# Side-chain recognition between a minibinder and a DUF4258 protein

The target is a DUF4258 domain-containing protein from an unclassified member of Candidatus Omnitrophota; the sequence studied may be just one domain of it. Its binding site spans helices, strands and loops, mixing many charged side chains with exposed aromatic and aliphatic ones. The binder is a 66-residue minibinder with a short strand and three helices. All structures and binding outcomes here are computational predictions, and none comes from an assay.

Target sequence: MVLKFEPWGDDPIFEWDEHNQEKIWIHGIRDFEAEECFENKHFVVPHPKAKSQPEKYRDRFIVRGITEGGRKLLVVVQHKAGTTVRVITAWEE

Starting binder: QAAFGPARYYYSTRAGREALRDERDRVYERFSHSPRVQRKRALYEEARRRRGMTAEELALEYPDDD

Predicted starting complex, target first:
């Protein structure tokens, strides 16, 4: 179900380190491209495994959006405290 | 809140995130000289081409955790 209100609000704070930066770069995606999906046309759904494996996935979401360069991305995120999000992985569609 | 160790936090505004552009570019410059990262990218591209899986299918089948 597409969320009307994103858990992190309108202006998320992104948590990056070299681990998640490298992970999506291996898929050909830059950190800023994942961020652009939150500001451009996008929608958010709960992670498909949130009900079956809530211990791991209850705070995870799928963001499907478009970069400034026109790339369509599927971004897996974890909502952390407050407005902070961590990109777990991302793929180009 | 400030990042500790490998974690980094960016400000919520676009201007705040852009202020860190040079630091972030240096991370990817290091990746560009890493044979390990280059090999992983090559393996990913080959696997994606051969499998024909969608991004959604990949995210469900190959969830990477931190």
């Amino acid at each position: 179900m597409v969320l009307k209100f994103e858990p992190w609000g309108d202006d998320p704070i992104f948590e990056w380190d070299e681990h998640n930066q490298e992970k999506i770069w291996i898929h050909g995606i830059r950190d800023f491209e994942a961020e652009e999906c939150f500001e451009n046309k996008h929608f958010v759904v709960p992670h498909p495994k949130a009900k079956s494996q809530p211990e791991k996935y209850r705070d995870r979401f799928i963001v499907r959006g478009i970069t400034e360069g026109g790339r369509k991305l599927l971004v897996v995120v974890q909502h952390k405290a407050g407005t902070t999000v961590r990109v777990i992985t991302a793929w180009e569609e | 809140q400030a990042a500790f160790g490998p974690a980094r936090y960016y400000y919520s505004t676009r201007a705040g995130r852009e202020a860190l552009r040079d630091e972030r570019d240096r991370v990817y410059e290091r990746f560009s000289h890493s044979p390990r990262v280059q090999r992983k990218r090559a393996l990913y591209e080959e696997a994606r081409r051969r499998r024909g899986m969608t991004a959604e299918e990949l995210a469900l089948e190959y969830p990477d955790d931190d």

Each round mutates the best binder so far, called the reference, and is judged against it. Mutations are always in the binder.

## Round 1: p.Tyr11Lys/p.Phe31Pro

The p.Tyr11Lys/p.Phe31Pro variant is predicted to be roughly affinity-neutral. In the binder's first helix, Phe31 lies against target Gln21, Glu22 and Trp25, whereas proline only grazes Trp25. On the strand, Tyr11 has no lasting contact, and lysine adds little. Binder Ser32 and Val37 move against Trp25, perhaps making up for the missing ring. The starting design remains the reference.

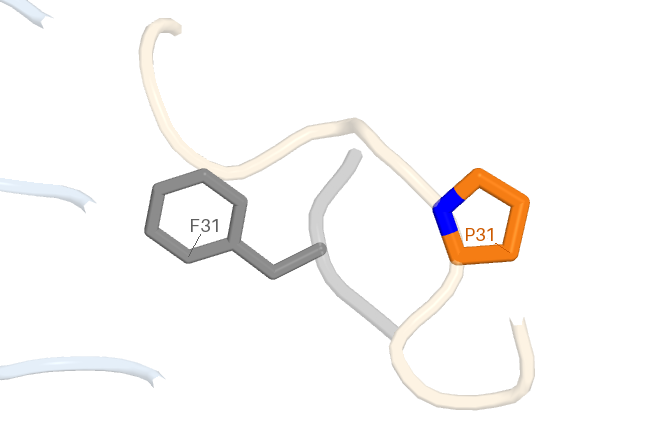
The p.Phe31Pro site, with the old binder laid onto the new pose, the old side chain gray and the new one orange; target residues, blue in these close-ups, are too distant to appear. Dashes in these pictures mark polar contacts in a single prediction; only those that persist from model to model count as bonds in the text.

## Round 2: p.Asp25Val/p.Arg41Phe

With p.Asp25Val/p.Arg41Phe, predicted binding falls sharply. Valine gives up the salt bridge from binder Asp25 to target Arg30. In the second helix, Arg41 packs against target Trp25 and Ile26 and hydrogen-bonds to the Trp25 backbone; phenylalanine, with no side-chain donor, merely brushes Ile26. The pose shifts, and either loss could be responsible.

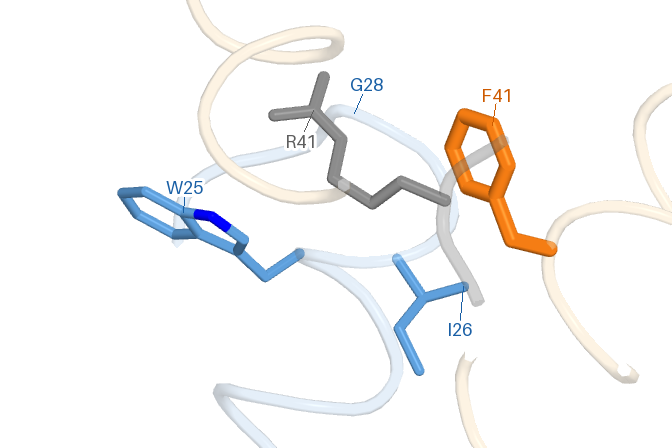
The p.Arg41Phe site with target Trp25, Ile26 and Gly28.

## Round 3: p.Pro6Arg/p.Tyr28Lys

For binding to the target, p.Pro6Arg/p.Tyr28Lys is predicted to be harmful. Binder Pro6 is a marginal loop contact, and arginine finds no partner there. Tyr28, in the first helix, nestles among target Gln21, Trp25, Arg30 and Asp31, hydrogen-bonding to Asp31. Lysine keeps only the Trp25 contact, and the binder shifts. Losing the ring and hydroxyl is the likelier cause, although the pairing leaves this unproven.

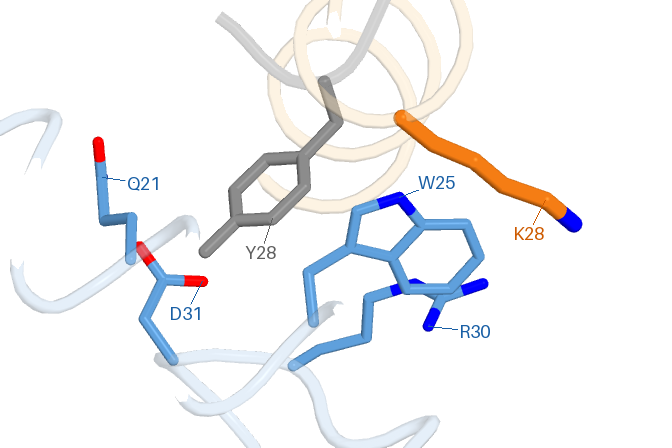
The p.Tyr28Lys site with target Gln21, Trp25, Arg30 and Asp31.

## Round 4: p.Pro63Glu

Carrying p.Pro63Glu, the binder is predicted to bind better than the reference. In the C-terminal loop, proline only skims target Lys49 and Tyr57. Glutamate forms a salt bridge with target Arg60, hydrogen-bonds to His47 and packs against His47 and Val76, while its backbone bonds to target Lys23. A flexible acid appears well suited to this basic patch. The variant becomes the reference.

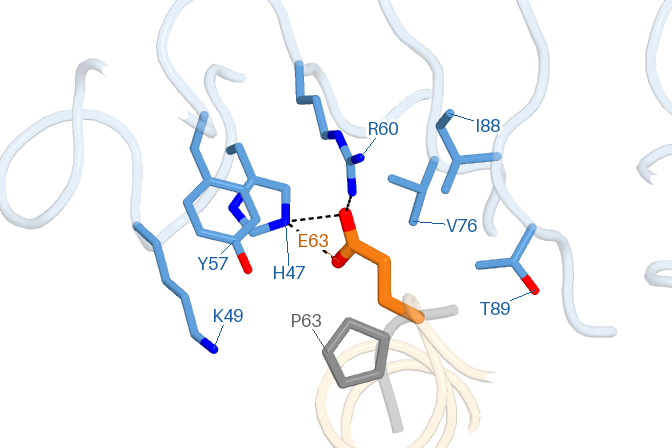
The p.Pro63Glu site with target residues including His47, Arg60 and Val76.

## Round 5: p.Asp66Leu

All told, the p.Asp66Leu variant is expected to bind about as strongly as the reference. The binder's terminal aspartate rests on target His19, which leucine hardly reaches. A mobile chain end plausibly contributes little with either side chain. The mutation is not kept.

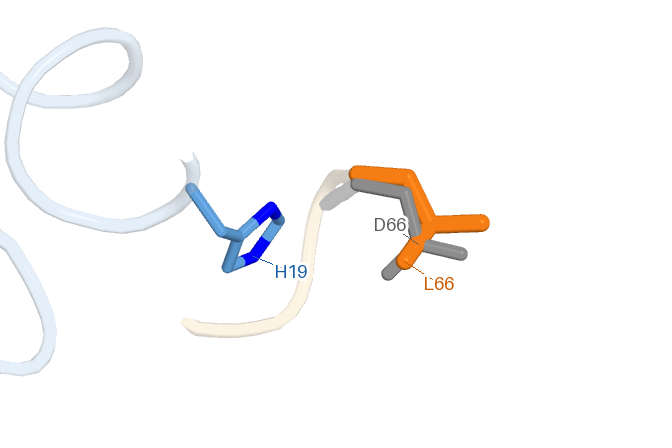
The p.Asp66Leu site with target His19.

## Round 6: p.Arg8Met/p.Phe31Ile

In the modelled complex, p.Arg8Met/p.Phe31Ile is an essentially affinity-neutral change. The backbone pairing of binder Arg8 with target Trp16 disappears, leaving methionine in faint contact with target Ile13 and Thr84. Isoleucine retains the packing of Phe31 on target Glu18, Glu22 and Trp25, though not Gln21, suggesting that an aliphatic group can cover this surface. The reference stands.

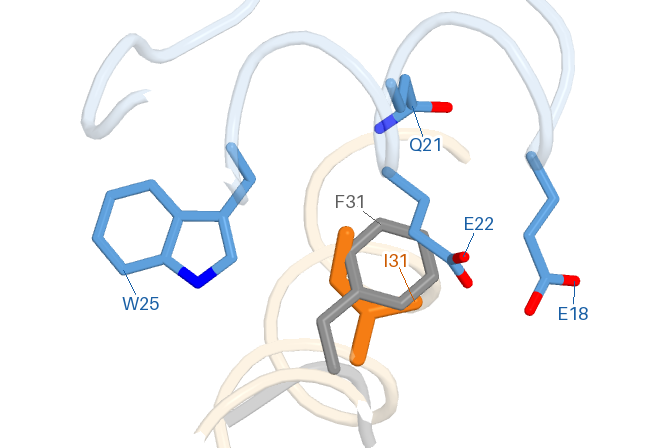
The p.Phe31Ile site with target Glu18, Gln21, Glu22 and Trp25.

## Round 7: p.Arg41Leu/p.Ala55Arg

With p.Arg41Leu/p.Ala55Arg, computed binding is far below the reference. Leucine still touches target Ile26 but loses Trp25 and the hydrogen bonds Arg41 makes to both residues' backbones. In the third helix, Arg55 keeps alanine's contact with target Glu93 and adds packing and a hydrogen bond at Glu92. The pose shifts nonetheless. Suspicion falls on position 41, though the bulkier Arg55 may contribute.

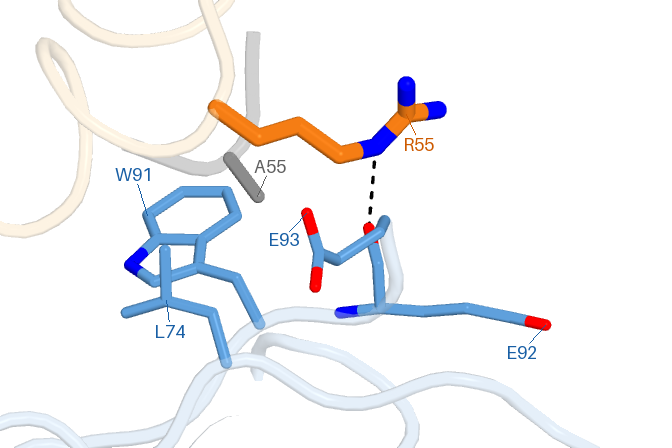
The p.Ala55Arg site with target Leu74, Trp91, Glu92 and Glu93.

## Round 8: p.Glu63Ser

The p.Glu63Ser mutation is predicted to harm binding. Serine preserves the hydrogen bond to target His47 and the contact with Val76, but the Arg60 salt bridge and the backbone bond to Lys23 vanish. Polarity alone seems insufficient: glutamate's charge and reach probably matter.

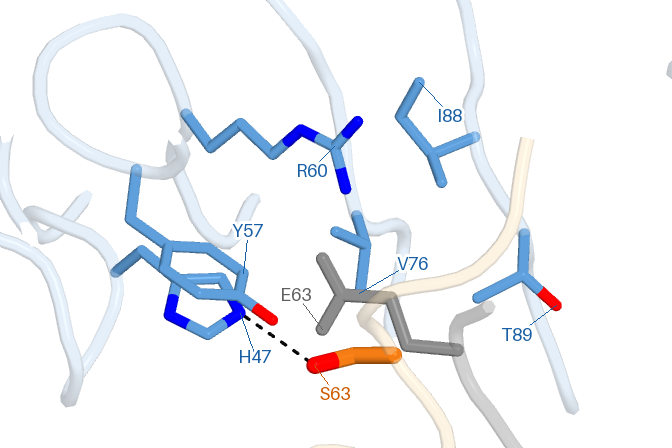
The p.Glu63Ser site with target residues including His47, Arg60 and Val76.

## Round 9: p.Arg36Asn

Carrying p.Arg36Asn, the binder is expected to bind worse than the reference. From the second helix, Arg36 forms a salt bridge with target Glu22. Short, neutral asparagine only grazes Glu22 and Ile26. The lost ion pair is a plausible explanation, although the binder's strand also rearranges.

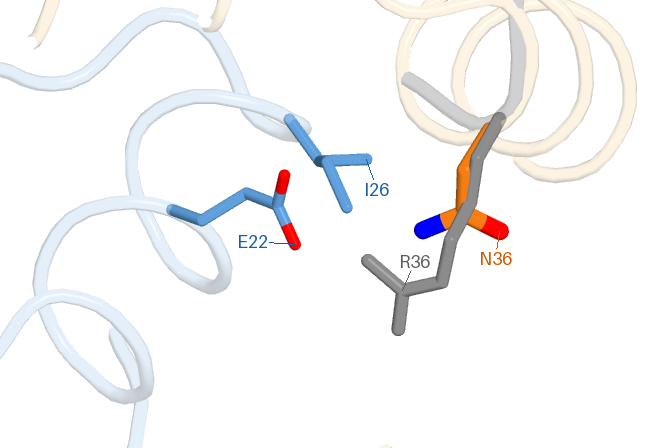
The p.Arg36Asn site with target Glu22 and Ile26.

## Round 10: p.Ser32Ala

Overall, the p.Ser32Ala variant binds more weakly in the prediction. Binder Ser32, in the first helix, lightly touches target Trp25; alanine makes no lasting contact, and binder Val37 leaves target Ile26. So faint a contact hardly explains the result, but the hydroxyl may help position this region.

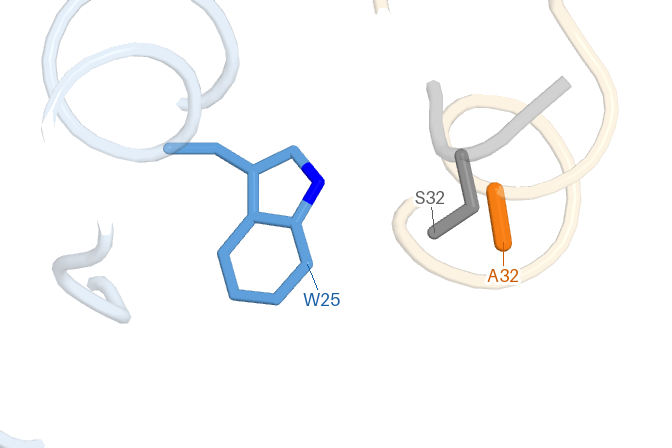
The p.Ser32Ala site with target Trp25.

## Round 11: p.Asp25Glu/p.Arg41Met

The p.Asp25Glu/p.Arg41Met variant is predicted to be affinity-reducing. Glutamate maintains the salt bridge with target Arg30. Methionine reproduces arginine's packing on target Trp25 and Ile26, but cannot hydrogen-bond to their backbones. The pair of results suggests that packing alone does not replace the guanidinium group, though neither mutation is isolated.

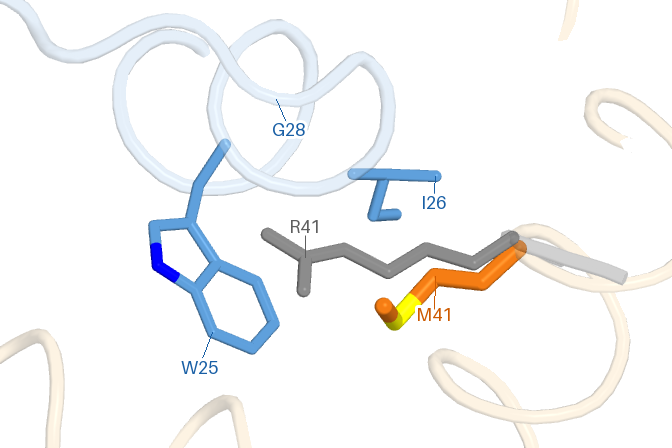
The p.Arg41Met site with target Trp25, Ile26 and Gly28.

## Round 12: p.Phe31His

With p.Phe31His, predicted binding stays about level. Histidine holds none of phenylalanine's contacts with target Glu18, Gln21, Glu22 and Trp25, while binder Ser32 settles against Trp25. Despite its broad footprint, the phenyl ring appears dispensable. The reference is unchanged.

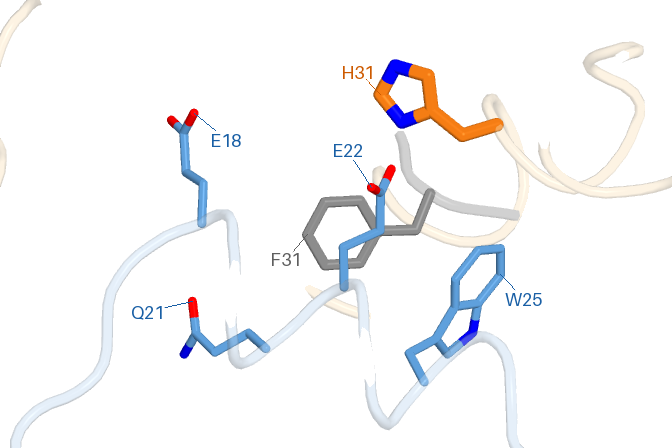
The p.Phe31His site with target Glu18, Gln21, Glu22 and Trp25.

## Round 13: p.Tyr10Phe

For modelled binding, p.Tyr10Phe is of little consequence. Both rings pack on target Trp16, and phenylalanine also reaches Gln21. The residue's backbone partner switches from target Phe14 to Trp16, so the binder's strand seems able to slip at little cost. The mutation is not adopted.

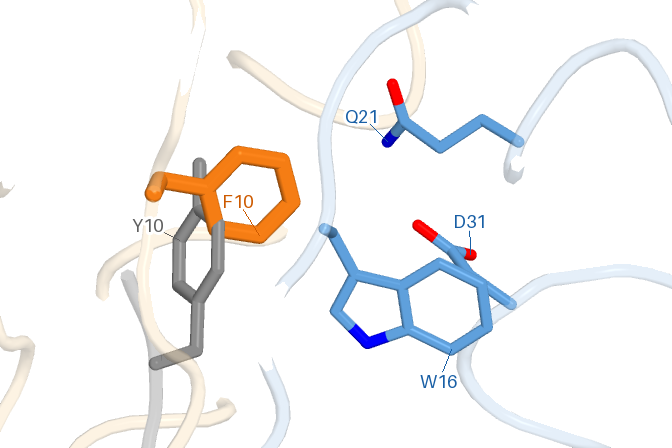
The p.Tyr10Phe site with target Trp16, Gln21 and Asp31, the old binder laid onto the new pose.

## Round 14: p.Tyr9Trp/p.Lys40Arg

Carrying p.Tyr9Trp/p.Lys40Arg, the binder is computed to bind less well. Binder Tyr9 packs on target Ile13, Glu15 and Thr84 and hydrogen-bonds to Glu15; tryptophan holds none of these, and neighboring backbone pairings are lost. In the second helix, Arg40 touches target Ile26 as lysine does. The larger ring may dislodge the strand, but neutral variants also shed Tyr9 contacts, so the cause is uncertain.

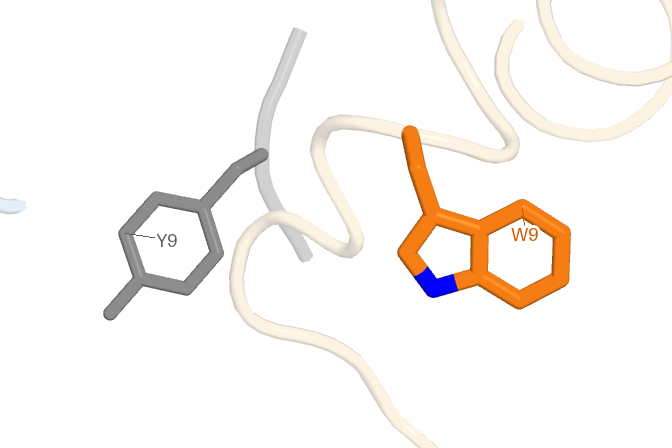
The p.Tyr9Trp site, with the old binder laid onto the new pose and no target residue near enough to draw.

## Round 15: p.Arg41Tyr

All told, the p.Arg41Tyr variant is predicted to bind far more weakly. Tyrosine scarcely meets target Ile26, losing the Trp25 packing and the hydrogen bonds to the target backbone. This single mutation isolates position 41. A rigid ring apparently cannot imitate a flexible chain tipped with hydrogen-bond donors.

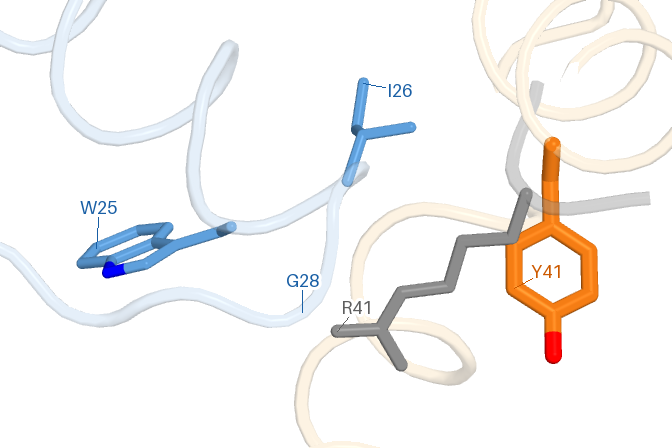
The p.Arg41Tyr site with target Trp25, Ile26 and Gly28.

## Round 16: p.Arg24Met

The p.Arg24Met variant is close to affinity-neutral in the model. In the first helix, Arg24 forms salt bridges with target Asp31 and Glu35, whereas methionine just brushes Arg30. These ion pairs may yield little net benefit once the cost of shedding water is paid. Arginine stays in the reference.

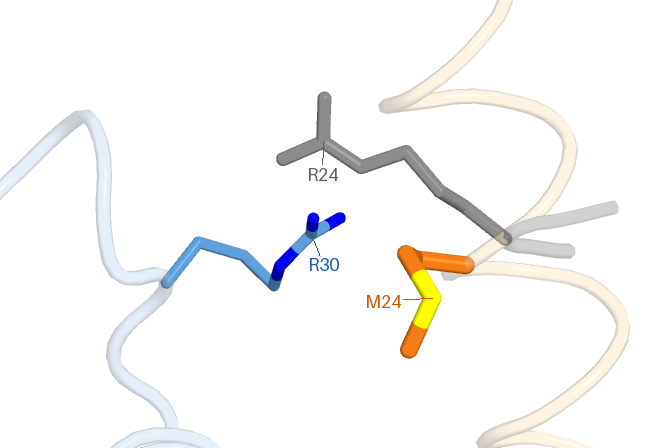
The p.Arg24Met site with target Arg30, the old binder laid onto the new pose.

## Round 17: p.Phe31Leu/p.Leu58Val

With p.Phe31Leu/p.Leu58Val, predicted binding rises above the reference. Leu31 keeps target Glu22 and Trp25 but releases Glu18 and Gln21. In the third helix, Val58 packs on target Trp91 as leucine does. Binder Arg48 gains contact with Trp91 as Tyr62 loses it, and Ala55 reaches target Leu74. Smaller side chains may let the helices seat better, though neither mutation can be credited alone. Both enter the reference.

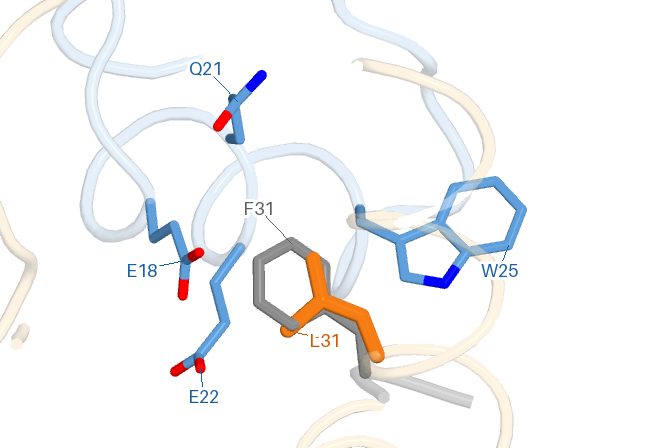
The p.Phe31Leu site with target Glu18, Gln21, Glu22 and Trp25.

## Round 18: p.Arg24Asp/p.Asp25Gln

For predicted binding, p.Arg24Asp/p.Asp25Gln is very harmful. Asp24 trades arginine's salt bridges for contact with target Trp25 and a like charge beside target Asp31. Gln25 reduces the salt bridge with target Arg30 to a hydrogen bond. The pose shifts. Since methionine is tolerated at position 24, repulsion, the lost charge at 25, or both are likelier causes than arginine's absence.

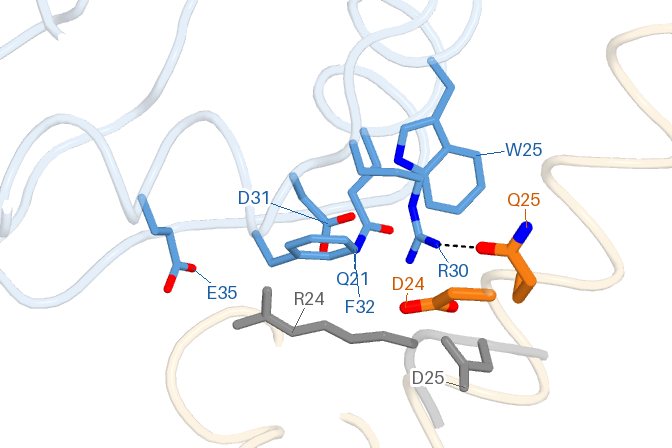
The p.Arg24Asp/p.Asp25Gln sites with target residues including Trp25, Arg30, Asp31 and Glu35.

## Round 19: p.Val58Ile/p.Glu63Lys

Carrying p.Val58Ile/p.Glu63Lys, the binder is predicted to bind far worse. Isoleucine still packs on target Trp91. Lysine abandons glutamate's interactions with target Lys23, His47, Arg60 and Val76, only skimming Lys56 and Tyr57. Charge reversal at a basic patch is the probable cause, consistent with the milder loss for serine.

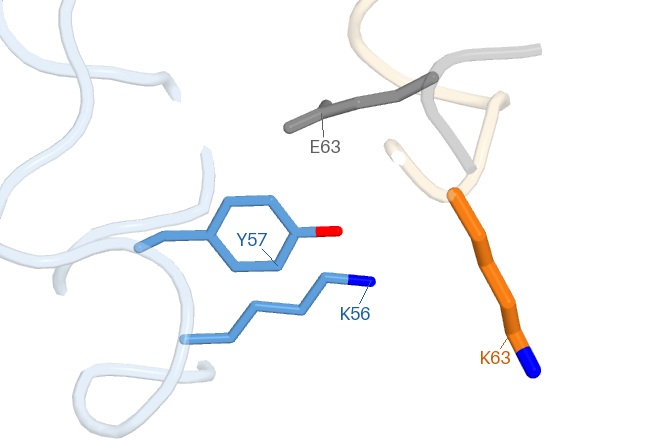
The p.Glu63Lys site with target Lys56 and Tyr57, the old binder laid onto the new pose.

## The final design

The best design is that of round 17, carrying p.Phe31Leu/p.Leu58Val/p.Pro63Glu. It is predicted to bind far better than the starting binder, with a confidently modelled interface.

Final binder: QAAFGPARYYYSTRAGREALRDERDRVYERLSHSPRVQRKRALYEEARRRRGMTAEEVALEYEDDD

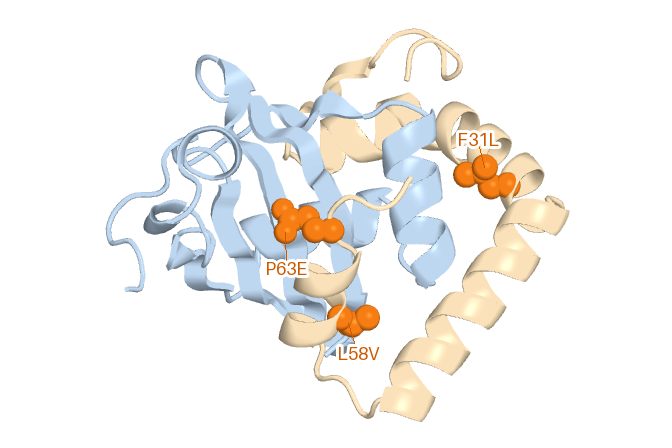
The final complex, with the target pale blue, the binder pale orange and the side chains that differ from the start as orange spheres.

## What the target asks of a binder

The predictions favor arginine at binder position 41, packing on target Trp25 and Ile26 while hydrogen-bonding to their backbones, and glutamate at 63, facing target His47 and Arg60. They also favor Arg36 opposite target Glu22 and Ser32, which hydrogen-bonds to target Trp25 in the final model. Evidence for binder Tyr28 and an acid at 25 comes only from paired mutations.

Binder Leu31 and Val58 together suit the target's exposed tryptophans, although position 31 accepts varied side chains. Position 66 and the hydroxyl of Tyr10 appear to matter little.

The predictions argue against aromatic or aliphatic replacements at 41 and a short or positive side chain at 63. More tentatively, they disfavor tryptophan at 9 and an acid at 24, beside target Asp31.